# Side-chain recognition between a minibinder and acyl-homoserine-lactone synthase

The target is acyl-homoserine-lactone synthase from *Aliivibrio fischeri*.

Target sequence: MAVMIKKSDFLGIPSEEYRGILSLRYQVFKRRLEWDLVSEDNLESDEYDNSNAEYIYACDDAEEVNGCWRLLPTTGDYMLKTVFPELLGDQVAPRDPNIVELSRFAVGKNSSKINNSASEITMKLFQAIYKHAVSQGITEYVTVTSIAIERFLKRIKVPCHRIGDKEIHLLGNTRSVVLSMPINDQFRKAVSN

Starting binder sequence: MTFKEKVKDFLKKKDNEELAKYYDEHPKEFYKLFNDFYEDESDDEDEELFDEAFEKVIDFFFF

All structures, and all judgments of whether binding improves, weakens or holds, are computed rather than measured.

## The binder's C-terminal strand

The first step makes Y31D+F61P, and predicted affinity sinks below that of the starting design. Before the change, binder Phe61 rests against target Phe29 and forms a backbone hydrogen bond to target Thr145, while Tyr31 in binder helix 3 has no steady partner. The variant cannot be placed reliably, so neither substitution can be singled out.

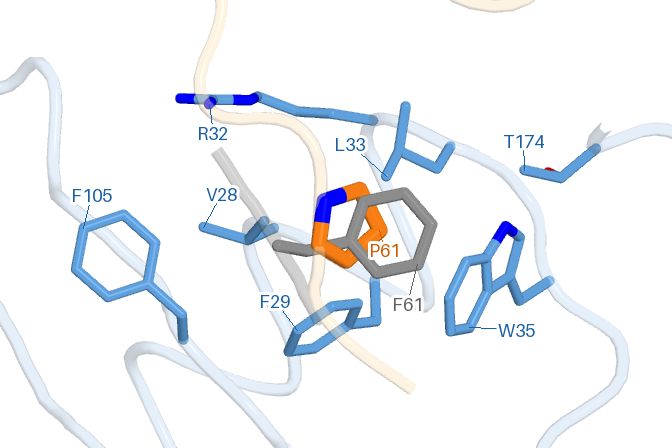
F61P near target Phe29, Leu33 and Trp35, with the old side chain gray, the new one orange and target residues blue. The close-ups each come from a single predicted structure, whose polar contacts are dashed; the discussion ignores those that don't recur across predictions.

With F60Y, the binder is predicted to underperform the starting design. Binder Phe60 lies among target Phe105, Ile149 and Phe152. A hydroxyl may be costly to bury there unless the surroundings accommodate it, but no dependable model of the variant is available to show this.

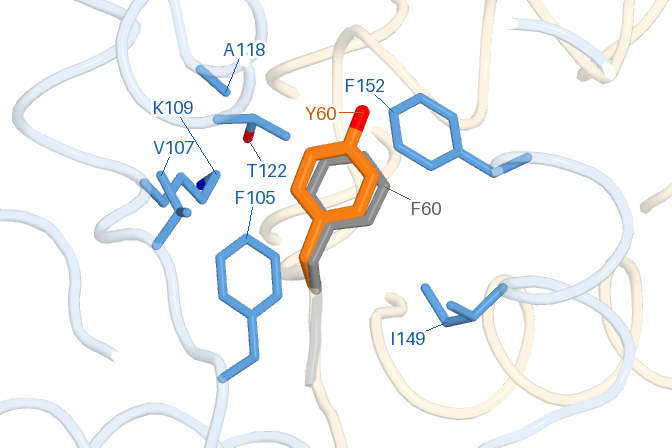
F60Y among target Phe105, Ile149 and Phe152.

Calculations indicate that D24F+F62L disfavors complex formation. Asp24 in binder helix 2 originally pairs with target Arg31. Binder Phe62 fills a pocket that includes target Trp69, Phe105 and Ile149, its backbone bonded to those of Arg104 and Phe105. Either the lost charge or the smaller side chain could matter, but the variant's placement is uncertain. The starting design stays.

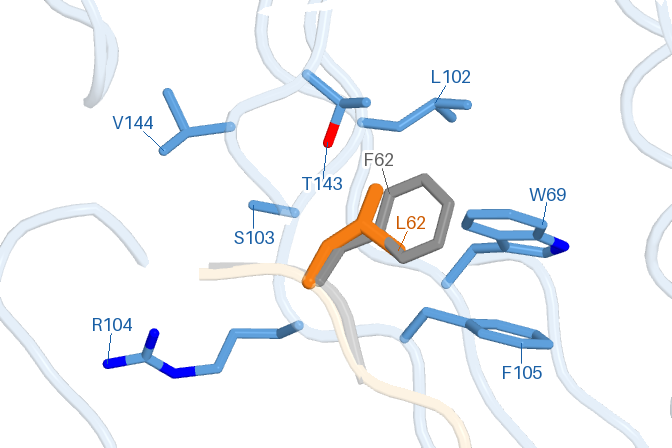
F62L beside target Trp69, Arg104 and Phe105.

## The helical face and the strand pocket

For E39Y, the interface is predicted to bind better, and this becomes the best design so far. Glu39 in binder helix 3 lies against target Ile147 and Arg175, forming a salt bridge with the arginine. Tyrosine gives up the bridge, keeps both neighbors and also reaches target Ile168. Covering this nonpolar patch with a ring appears to be worth more than the charge pair.

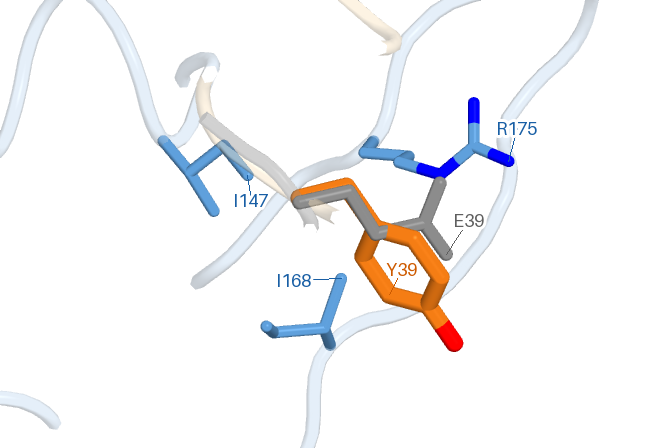
E39Y with target Ile147, Ile168 and Arg175.

The computed effect of I58Y+F62Y on binding is detrimental. Binder loop position 58 trades a backbone hydrogen bond to target Lys109 for a hydrogen bond to target Thr122 and contact with Phe152. Binder Tyr62 keeps the pocket neighbors of phenylalanine but loses backbone pairing with target Phe105. The pocket may tolerate a hydroxyl poorly, although either substitution could be responsible.

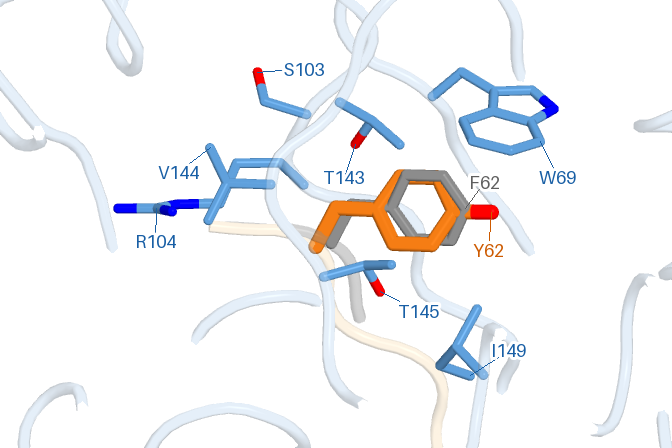
F62Y among target Trp69, Thr143, Thr145 and Ile149.

The A20K+Y39D variant's predicted affinity falls below that of the best design so far. In binder helix 2, Lys20 loses the contact alanine makes with target Ile114. Binder Asp39 restores a salt bridge to target Arg175 but no longer reaches Ile168. This fits a preference for a ring at position 39, though A20K may share the cost.

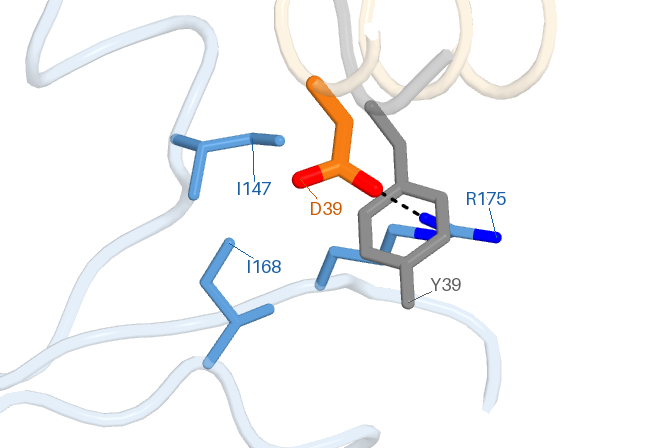
Y39D with target Ile147, Ile168 and Arg175.

Assessed with E17Q+D24E, the modelled binder performs like the best design so far, and neither substitution is kept. Both lie in binder helix 2, where position 17 has no lasting target contact in either form. Asp24 only grazes target Arg31, whereas the longer glutamate forms salt bridges with target Arg31 and Arg32. These bring no evident benefit, perhaps because water competes for the charges.

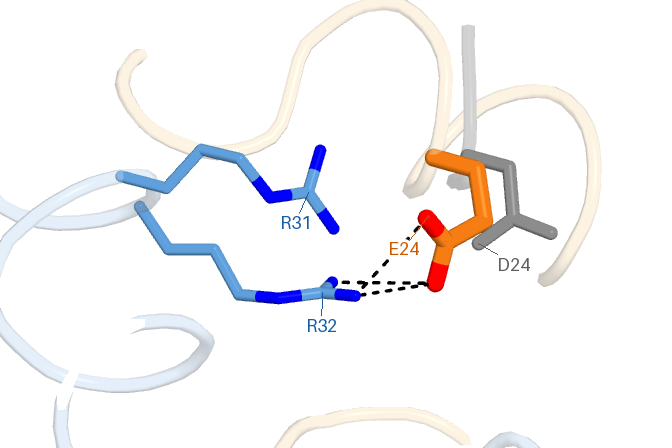
D24E beside target Arg31 and Arg32.

Calculations indicate that Y23D+F54N strongly disfavors complex formation. Beforehand, Tyr23 in binder helix 2 has no steady partner, while Phe54 in helix 4 covers target Ala148, Ile149 and Phe152. Small, polar asparagine is a poor match for that surface and a plausible cause. However, the variant has no reliable placement, and Y23D could also disturb the binder's fold.

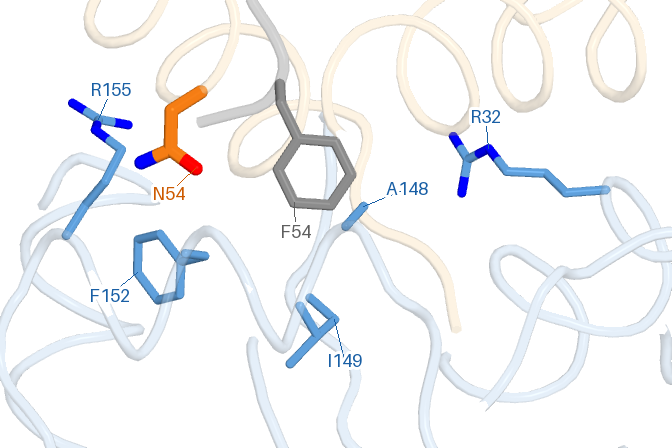
F54N near target Ala148, Ile149 and Phe152.

## Around target Arg175 and Leu33

For N35D+F61P, the interface is predicted to bind slightly better, and both substitutions are carried forward. In binder helix 3, Asn35 only brushes target Thr174 and Arg175, whereas aspartate engages Arg175 through a salt bridge and a hydrogen bond to its backbone. Binder Pro61 keeps target Leu33, exchanges Phe29 for Trp35 and loses backbone pairing with Phe105, as might follow from its missing amide hydrogen. The new charge pair may offset a cost of proline, but the two effects are not separated.

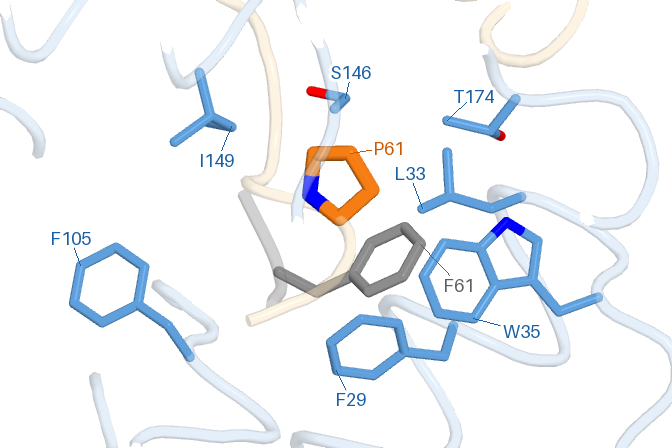
F61P near target Phe29, Leu33, Trp35 and Phe105.

The predicted effect of D24W+K28Y on binding is neutral, and the pair is set aside. Binder Asp24 and Lys28 give up salt bridges to target Arg32 and Glu34, respectively. The tryptophan instead leans on target Arg32 and Lys109, while the tyrosine, in helix 3, meets target Leu33 and Glu34 and bonds to the backbone of Arg32. Added packing seems roughly to balance the lost charge pairs.

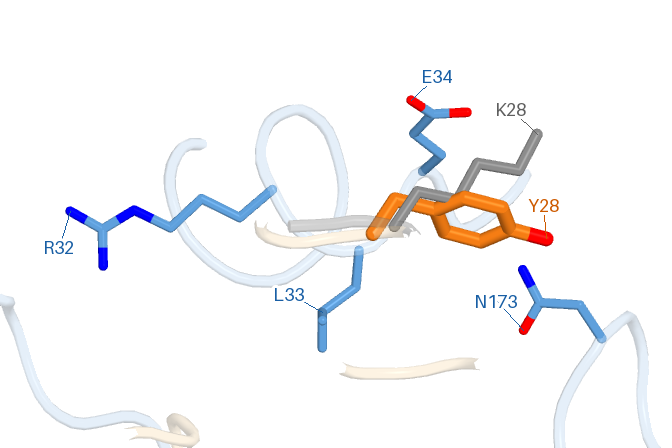
K28Y beside target Arg32, Leu33 and Glu34.

## The pocket at target Trp69

The E47L+F62M variant's predicted affinity stays level with that of the best design so far, which is retained. In binder helix 4, Leu47 remains against target Arg151 without glutamate's salt bridge. Binder Phe62, in this design's model, steadily touches only target Thr145. Methionine reaches target Trp69, Phe105 and Ile149, with backbone bonds to Arg104 and Phe105, yet the pair yields no net gain.

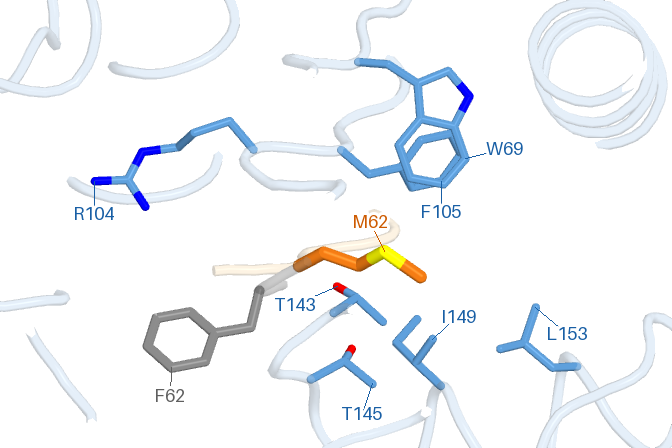
F62M among target Trp69, Arg104, Phe105 and Ile149.

With Y23S+F62L, the binder is expected to underperform the best design so far. Binder Ser23 loses tyrosine's contact with target Arg32, and the whole binder shifts. Its Leu62 touches target Phe105 and Ile149 but makes a backbone hydrogen bond to Arg32, with none to Arg104 or Phe105. Branched leucine may fit the pocket badly, although both variants containing it carry another substitution.

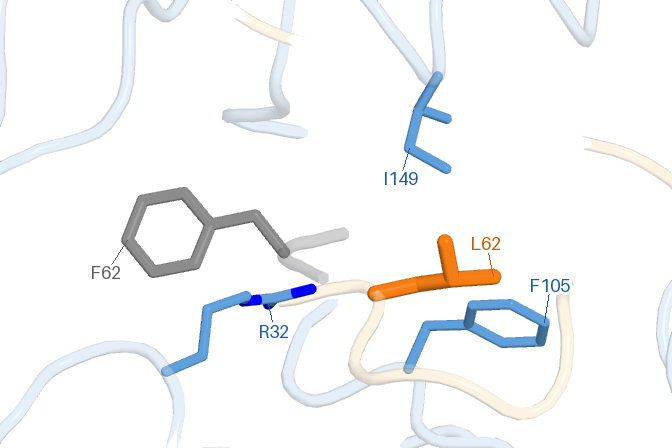
F62L near target Arg32, Phe105 and Ile149, with the old binder superimposed on the new pose.

Calculations indicate that F62M alone is neutral toward complex formation, and it is not kept at this step. In place of phenylalanine's contact with target Thr145, methionine meets target Trp69, Phe105 and Thr143 and pairs with the backbones of Arg104 and Phe105. A flexible nonpolar chain can apparently stand in for the ring. The similar result for E47L+F62M suggests that E47L does little.

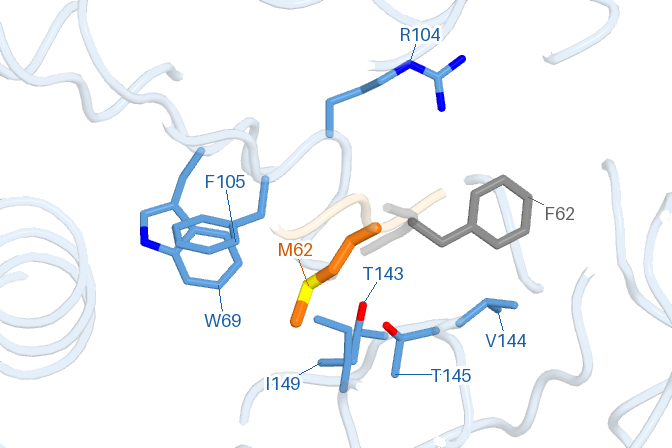
F62M beside target Trp69, Phe105 and Thr143.

## The strand and its flanking helices

For E47L+P61A, the modelled interface binds better, giving a new best design so far. Binder Leu47 again touches target Arg151 without a salt bridge. Binder Ala61 keeps target Trp35 and trades Leu33 for Phe29, while binder Glu55 and Ile58 gain backbone hydrogen bonds to target Lys109. Relief of proline's backbone constraint is a plausible explanation, since E47L appears neutral earlier, but P61A is not tested alone.

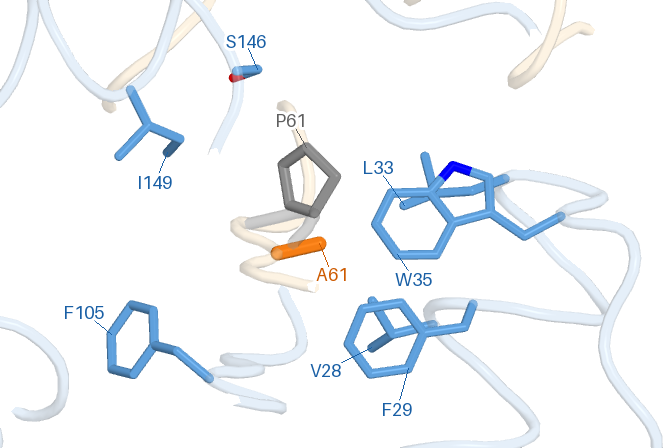
P61A near target Phe29, Leu33 and Trp35.

The computed effect of F60Y+F62M on binding is favorable, and both substitutions are kept. Binder Met62 preserves the contacts that Phe62 makes in this design. Binder Tyr60 retains target Phe105, Lys109, Thr122, Ile149 and Phe152, and adds packing and backbone pairing with Val107. That extended pairing may explain the gain. Because F60Y alone fares worse in the starting design, any benefit from it seems to depend on Met62 or on the intervening substitutions.

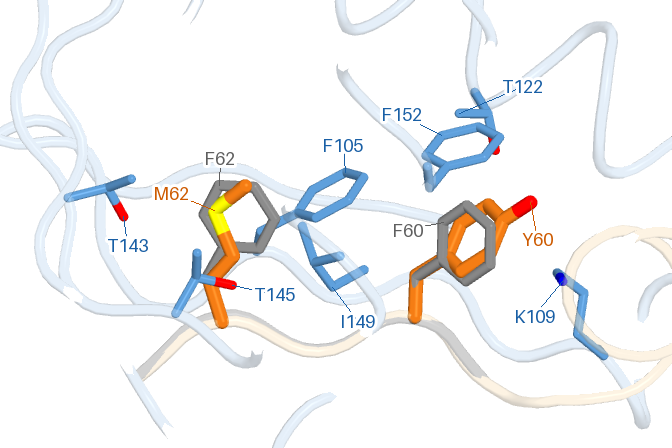
F60Y+F62M among target Phe105, Thr122, Thr143, Ile149 and Phe152.

The P27W+K56Q variant's predicted affinity sinks far below that of the best design so far. In binder helix 3, Pro27 rests on target Arg32, whereas tryptophan lies against target Lys30 and Arg31. In helix 4, Gln56 replaces a glancing contact with target Lys109 by a hydrogen bond to Ser119. Elsewhere, binder Tyr31 leaves target Leu33, binder Asp59 loses its salt bridge to target Arg32, and binder Tyr60 loses backbone pairing with target Val107. The bulky indole may unsettle this region, although K56Q cannot be excluded.

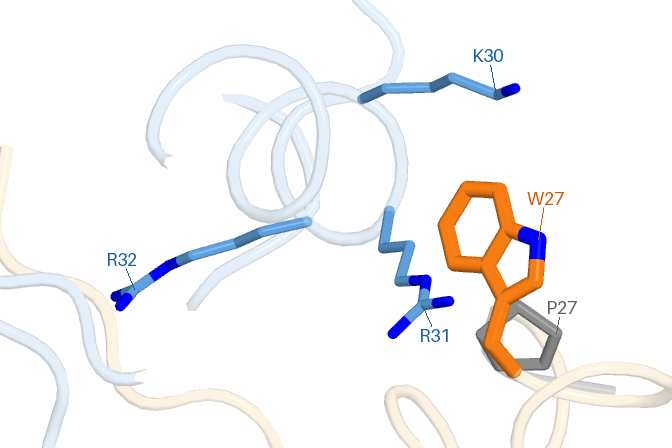
P27W beside target Lys30, Arg31 and Arg32.

## The interface as a whole

The best design overall carries N35D+E39Y+E47L+F60Y+F61A+F62M. It is predicted to bind far better than the starting design, with moderate confidence in the modelled interface.

Final binder sequence: MTFKEKVKDFLKKKDNEELAKYYDEHPKEFYKLFDDFYYDESDDEDLELFDEAFEKVIDYAMF

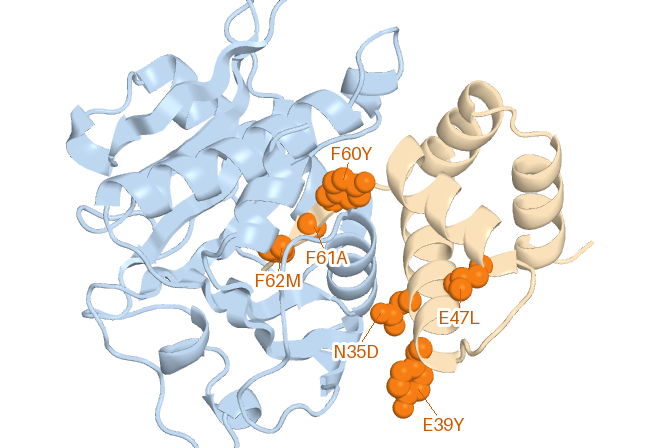
The final complex, with the target pale blue, the binder pale orange and side chains that differ from the start as orange spheres.

The predictions favor a binder whose C-terminal residues pair with the target backbone at Arg104, Phe105, Val107 and Val144. Binder position 60 suits an aromatic ring, with tyrosine favored only in the later setting. Alanine serves at 61, and phenylalanine or methionine at 62. Binder Phe63, never varied, lies against target Trp35, Phe84 and Leu171.

On the binder's helices, the clearest preference is for tyrosine at 39, over target Ile147 and Ile168. The favored designs also place aspartate at 35 beside target Arg175 and keep phenylalanine at 54 on the nonpolar patch around target Ile149. Changing the salt bridges at binder positions 24, 28 and 47 can leave predicted binding much the same.

On the evidence of paired substitutions only, the predictions argue against leucine or tyrosine at binder position 62, aspartate at 39 and probably proline at 61, and most strongly against a small polar residue at 54 or a bulky one at 27.